Designing a minibinder against a strand edge of CbiT

The surface in question is the edge of a beta sheet, flanked by a helix and several loops, on the CbiT subunit of precorrin-6Y C5,15-methyltransferase (decarboxylating) from Eubacteriales. The binder was a 70-residue miniprotein. All structures and binding outcomes here were computed, not measured.

Target sequence: MKWFKDEDFIRGEVPMTKFIKRNAIVSLLDVSEDDKVLEIGTGTGSVTCQMAVICKEVTTIERNDEAIEVAKKNFEKFGLNNVMLIKGKAPEGMDGADFNKVYIGGSGKNLESIMDKLDEKNNFTVIASFIIFENAYEFKDLLKKRNYKNIDTYMINVSRAEKLEMMIAENPVIIVRGEKND

Starting binder: NKERGFTPEAQKALHAILDEYSVKDVSDEEIYKELLGRLEELFEKYGVEIIPLSPELQRRWVKRWLKQRQ

Predicted starting complex, target first:
């Protein structure tokens, strides 16, 4: 299995989920070869690409035109043929998605309506990443109120040595995961 | 003056097309191509971008869309 390096991606001016955080998300979501994944917030497509080389198919939704252009270039660069990229503001664009795994990388103000749409289905794992504590708490609270099970919360802090020993920290990311059963 | 993308108006128009084709046999290639043409016009009109990377994935998506209207 290929672990994409950050250098493999075309980025432009689009924020990118980097190597350690990207692989933590994929690992915690437990993406496997039979999975169908719904991603909300494509970004550069870095997480999309890593999931797509493992799983059966990925549906990914992005509203930002620059991010869509960058993601398209990355999907073409790596020859991916199992990604459906939808331009839209979730929950718009989620109709027709088939999934048993969900990654929410960016929801804006629409988290509750996204969850309403997800709740039309059962038997999936959802994971979301946040940089703002209040948003992570809101999502965790939504999972609890909606009877999701096996809810876990992580904080990932990554610091990397730059040249000559200076440690440069990335912004912490908060990850919340839950399971929707029957 | 119109918002572009998968707006509520675009979704309503999409649903109308899907409802029309949900009772037709889309395994017939001519009917399927007709449906794709209708969808492409809608997506252009509303600025909706859906990028399937293979013909097989595109067909699976269309079938799922139609099934959801039944």
């Amino acid at each position: 299995m290929k672990w994409f390096k950050d250098e493999d991606f075309i980025r432009g001016e689009v924020p990118m989920t980097k190597f350690i955080k990207r692989n933590a998300i994929v690992s915690l979501l437990d993406v496997s070869e039979d999975d169908k994944v719904l991603e909300i917030g494509t970004g550069t497509g870095s997480v999309t690409c890593q999931m797509a080389v493992i799983c059966k198919e990925v549906t990914t939704i992005e509203r930002n035109d620059e991010a869509i252009e960058v993601a398209k270039k990355n999907f073409e660069k790596f020859g991916l043929n199992n990604v459906m990229l939808i331009k839209g503001k979730a929950p718009e664009g989620m109709d027709g998605a088939d999934f048993n795994k969900v990654y929410i990388g960016g929801s804006g103000k629409n988290l509750e309506s996204i969850m309403d749409k997800l709740d039309e289905k059962n038997n999936f794992t959802v994971i979301a990443s946040f940089i703002i504590f209040e948003n992570a708490y809101e999502f965790k609270d939504l999972l609890k109120k909606r009877n999701y099970k096996n809810i876990d919360t992580y904080m990932i802090n990554v610091s990397r040595a730059e040249k000559l020993e200076m440690m440069i920290a990335e912004n912490p990311v908060i990850i919340v995961r839950g399971e929707k059963n029957d | 003056n119109k918002e572009r993308g998968f707006t509520p108006e675009a979704q309503k128009a999409l649903h109308a097309i899907l409802d029309e084709y949900s009772v037709k046999d889309v395994s017939d290639e001519e009917i399927y191509k007709e449906l794709l043409g209708r969808l492409e016009e809608l997506f252009e009109k509303y600025g909706v971008e859906i990028i399937p990377l293979s013909p097989e994935l595109q067909r699976r998506w269309v079938k799922r869309w139609l099934k959801q209207r039944q």

The first mutant combined L53->T, in the loop after the binder's strand, with L57->F and Q58->M in its third helix. The old residues had no dependable contacts, since the starting design could not be placed with confidence. With these changes in place, predicted binding was far stronger, and the mutant became the current lead. T53 rested against the target's F75, N81 and V83 and hydrogen-bonded to the backbone of N82 and V83. F57 lay on the target's E57, N82, V83 and M84, while M58 only grazed M84. The first two probably anchored the binder, though their effects were not separated.

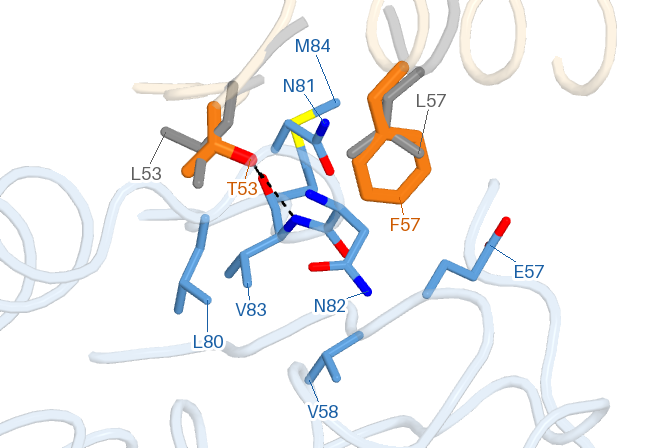
L53->T and L57->F beside target E57 and N81 through M84, with old side chains gray, new ones orange and target residues blue. Dashes in these pictures mark polar contacts in a single prediction; some don't hold up in repeat predictions, and the text doesn't count them.

Next came E49->A and R60->M. E49, just before the binder's strand, lay against target K87 and near the like-charged D65, while R60, in the third helix, formed a salt bridge with target E57. In silico, affinity declined relative to the current lead. A49 kept the backbone hydrogen bond to K87, but M60 hardly reached E57, so the lost salt bridge was a plausible cost.

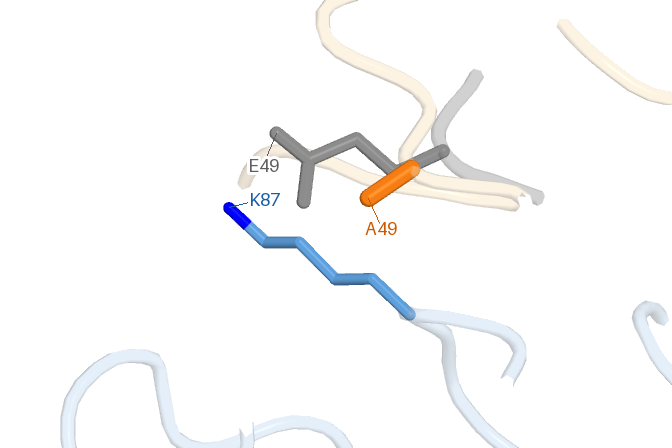
E49->A beside target K87.

Another mutant carried F6->Y, Q11->N and R60->K. F6, in an early loop, sat on target E92 and G93; Q11, in the first helix, brushed target D95; and R60 paired with E57. With the current lead as the baseline, these changes lowered predicted affinity. Y6 added target I86, N11 made no lasting contact, and K60 kept the salt bridge. Those contacts did not clearly explain the decline.

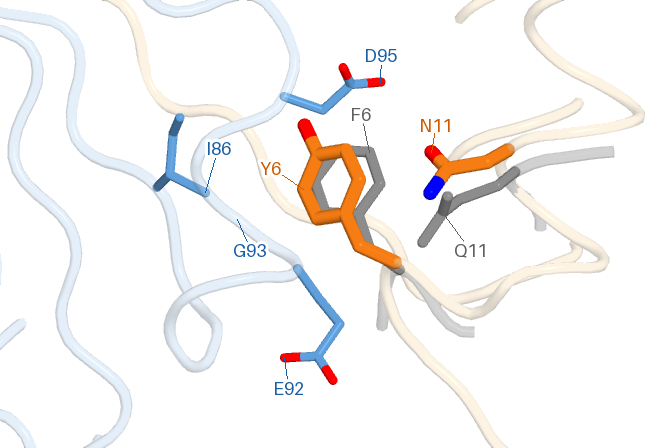
F6->Y and Q11->N near target I86, E92, G93 and D95.

I51->E and W61->M altered two hydrophobic contacts. I51, on the binder's strand, touched target K72 and L85, and W61, in the third helix, covered target T59, M84, I86, G96 and A97. The modelled complex seemed far more loosely bound, with no reliable pose left. A charge beside L85 and the loss of a broad ring could both have hurt.

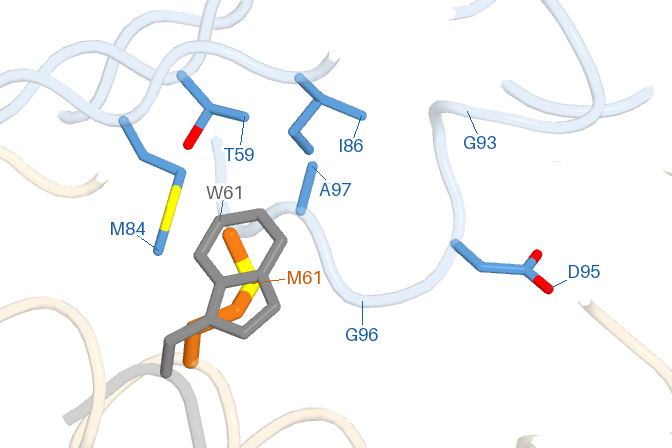
W61->M near target T59, M84, I86, G96 and A97.

F57->D, R60->E and R64->I all fell in the third helix. F57 lay on the target's strand edge, both arginines paired with target E57, and R64 also touched target D98. This mutant's predicted binding underperformed the current lead by a wide margin, and it could not be placed confidently. Trading positive charges for negative ones beside a glutamate probably turned attraction into repulsion.

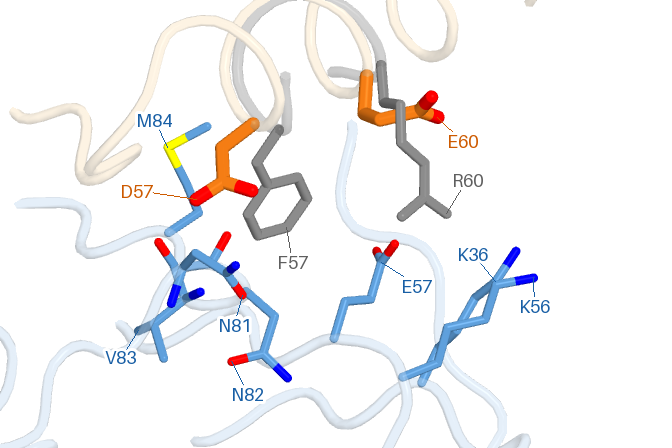
F57->D and R60->E, laid onto the earlier design's pose, near target K56, E57 and M84.

T53->L and F57->L restored two starting residues, replacing the threonine that bonded to the target's backbone and the ring on target M84. With both in place, computed binding was weaker than for the current lead. The leucines touched the same neighbors, but L53 kept only its main-chain hydrogen bond to V83. The threonine hydroxyl was likely missed.

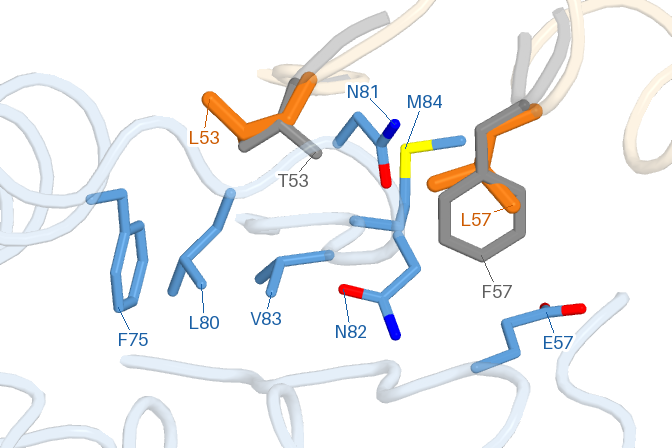
T53->L and F57->L near target E57, F75 and N81 through M84.

I51->L and T53->V changed the residue on target K72 and L85 and the one against F75, N81 and V83. In silico, affinity fell far below the current lead's, and no convincing pose remained. Valine has threonine's shape without its hydroxyl, but L53 had held a pose without one, so leucine at 51 may have shared the blame.

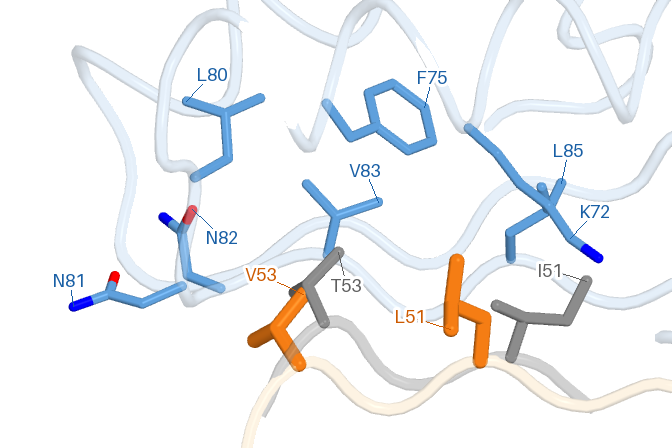
I51->L and T53->V near target K72, F75, V83 and L85.

I51->M and W61->F revisited the isoleucine on target K72 and L85 and the tryptophan spanning T59 to A97. Against the current lead, the pair raised predicted affinity, and both changes were carried forward. M51 kept its backbone bond to L85 and additionally reached target I68, I86 and K87, while the smaller F61 retained M84, I86 and G96. Methionine's long, flexible chain probably filled the space between the target's helix and strand better, although it was not tested alone.

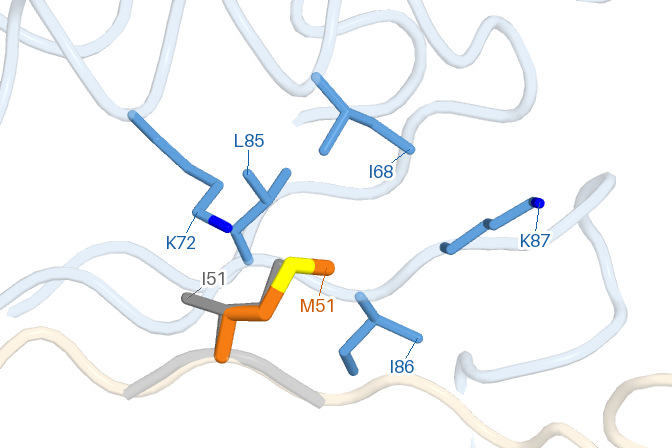
I51->M among target I68, K72, L85, I86 and K87.

E49->D and S54->N followed. E49 now formed a salt bridge with target K87, and loop residue S54 touched target N81 and hydrogen-bonded to its backbone. The modelled complex seemed much more loosely bound. D49 lost the salt bridge, N54 kept only the hydrogen bond, and M51 slipped off target I86 and K87. Despite a few new contacts elsewhere, the shorter acid may have weakened this end of the strand.

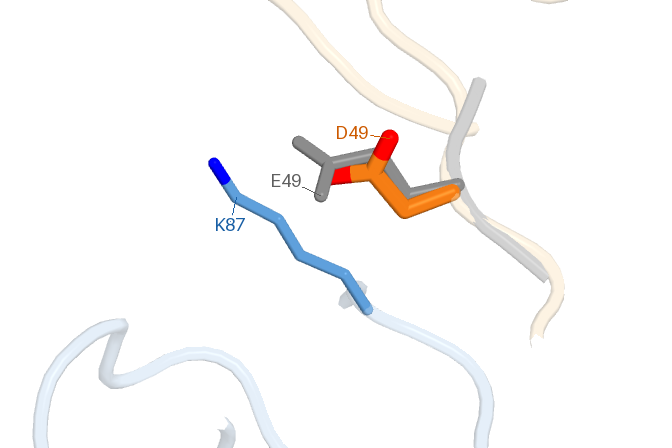
E49->D beside target K87.

M51->L and S54->L replaced the methionine reaching from target I68 to K87 and the serine bonded to N81. Predicted binding badly underperformed the current lead, with no trustworthy pose. Leucine at 54 could offer no side-chain hydrogen bond, and leucine at 51 had again accompanied a lost pose, suggesting that its branched shape fitted poorly.

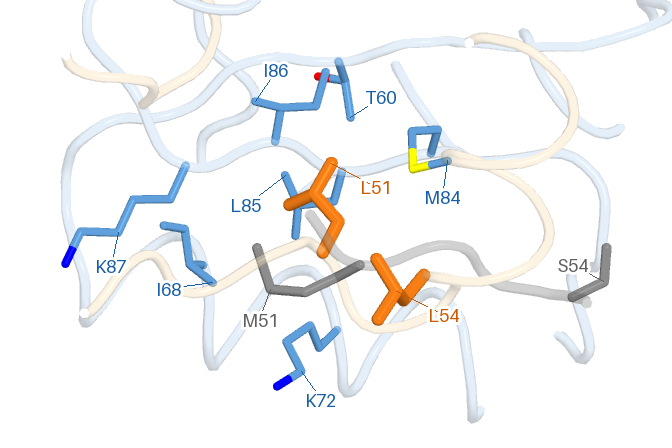
M51->L and S54->L, laid onto the earlier design's pose, with target I68, K72 and M84 through K87.

M51->Q came with Q68->M, which replaced a third-helix residue that skimmed target D95 and G96. With these in place, computed binding was weaker than for the current lead. M68 settled on D95, and Q51 hydrogen-bonded to target K72 but gave up methionine's packing on I68, L85, I86 and K87. One polar bond apparently did not repay that loss.

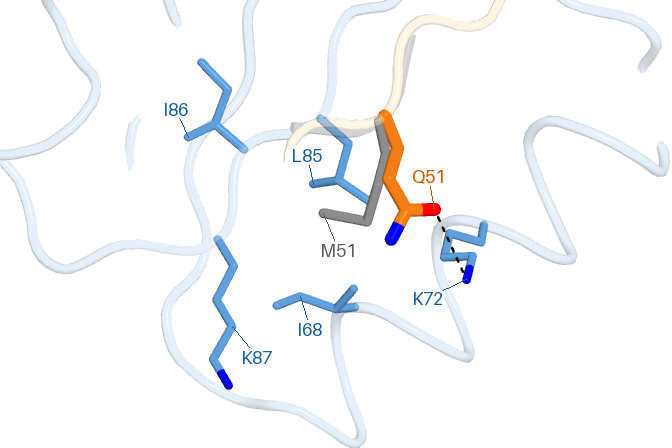
M51->Q among target I68, K72, L85, I86 and K87.

I50->L changed a strand residue touching target M84, and F57->I changed the ring on target E57, V58, N82, V83 and M84. In silico, affinity improved, making this mutant the current lead. L50 shifted to target I86, and I57 kept E57, N82 and M84. The binder's F61 gained target T59 and A97, and R64 bonded to the backbone of target G96. A smaller residue at 57 may have let the helix sit closer, though L50 could also have contributed.

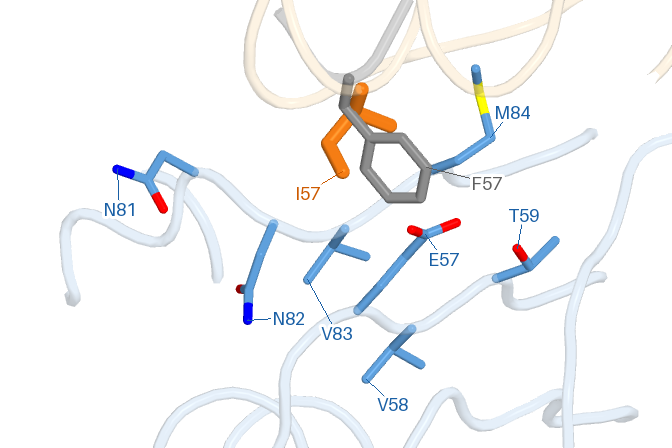
F57->I near target E57, V58, N82, V83 and M84.

M51->I and F61->W put the starting residues back in place of the methionine between the target's helix and strand and the ring on M84 and I86. With the current lead as the baseline, this sharply lowered predicted affinity. W61 touched the same residues as F61, whereas I51 lost target I68, I86 and K87, again suggesting that methionine's reach mattered.

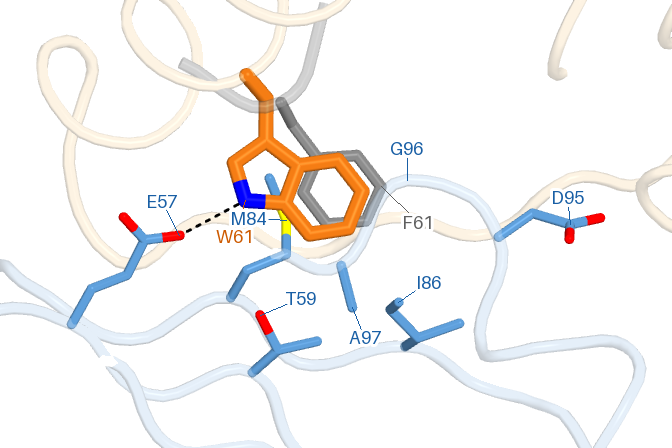
F61->W near target T59, M84, I86, G96 and A97.

F6->L and M51->K replaced the ring on target E92 and G93 and the methionine beside K72 and L85. The modelled complex seemed far more loosely bound. L6 moved to target D95, and K51 kept I68 and L85 but brought its positive charge near K72. The binder's E49 also lost its salt bridge to K87. Repulsion probably disturbed the strand, outweighing new bonds from the third helix.

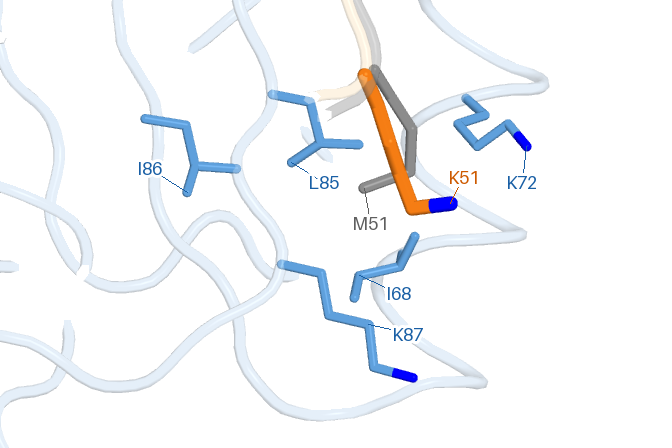
M51->K among target I68, K72, L85, I86 and K87.

E49->L, R64->A and Q68->R rearranged the binder's charges. E49 paired with target K87, R64 bonded to target E57 and G96, and Q68 grazed G96. This mutant's predicted binding underperformed the current lead. R68 bonded to the backbone of target D95 and A97 and paired with E120, though near the like-charged K121. That apparently did not offset the salt bridges lost at 49 and 64 or F61's reduced packing.

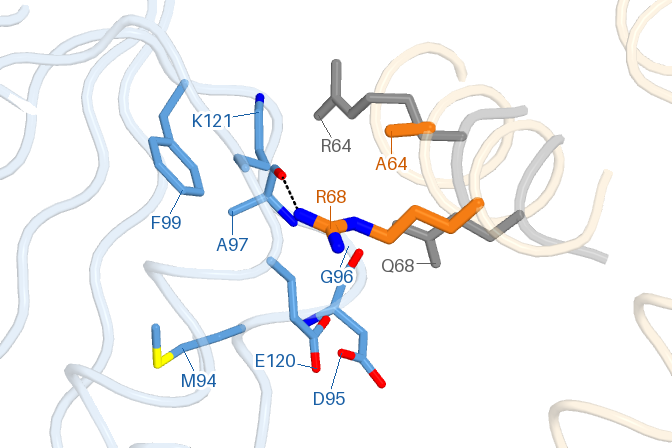
Q68->R and R64->A near target D95, G96, A97, E120 and K121.

The best design overall carried I50->L, I51->M, L53->T, L57->I, Q58->M and W61->F. It had a confident modelled interface and was predicted to bind far better than the start.

Final binder: NKERGFTPEAQKALHAILDEYSVKDVSDEEIYKELLGRLEELFEKYGVELMPTSPEIMRRFVKRWLKQRQ

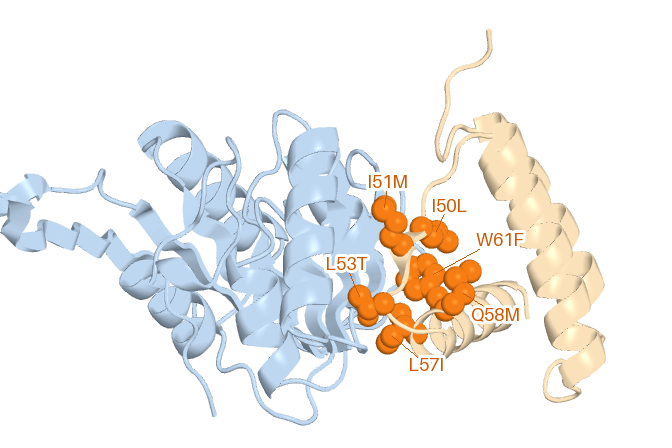
The final complex, with the target pale blue, the binder pale orange and side chains that differ from the start as orange spheres.

The predictions favor a binder that pairs its backbone with the target's strand edge at V83, L85 and K87. Along that stretch, they favor glutamate at binder position 49 to reach K87, methionine at 51 to fill the space by I68 and L85, and small hydroxyl-bearing residues at 53 and 54 to bond with the target's backbone. Hydrophobic side chains at 50, 57 and 61 cover target M84 and I86, with leucine, isoleucine and phenylalanine the best combination tried. Arginines at 60 and 64 complement target E57, while the binder's F6 and W65 rest on the loop running from E92 to G96.

The predictions argue against charged, polar or branched residues at 51, acids on the helix facing E57, and removing the hydroxyls at 53 and 54. Because every mutant carried several changes, these preferences remain inferences from combinations.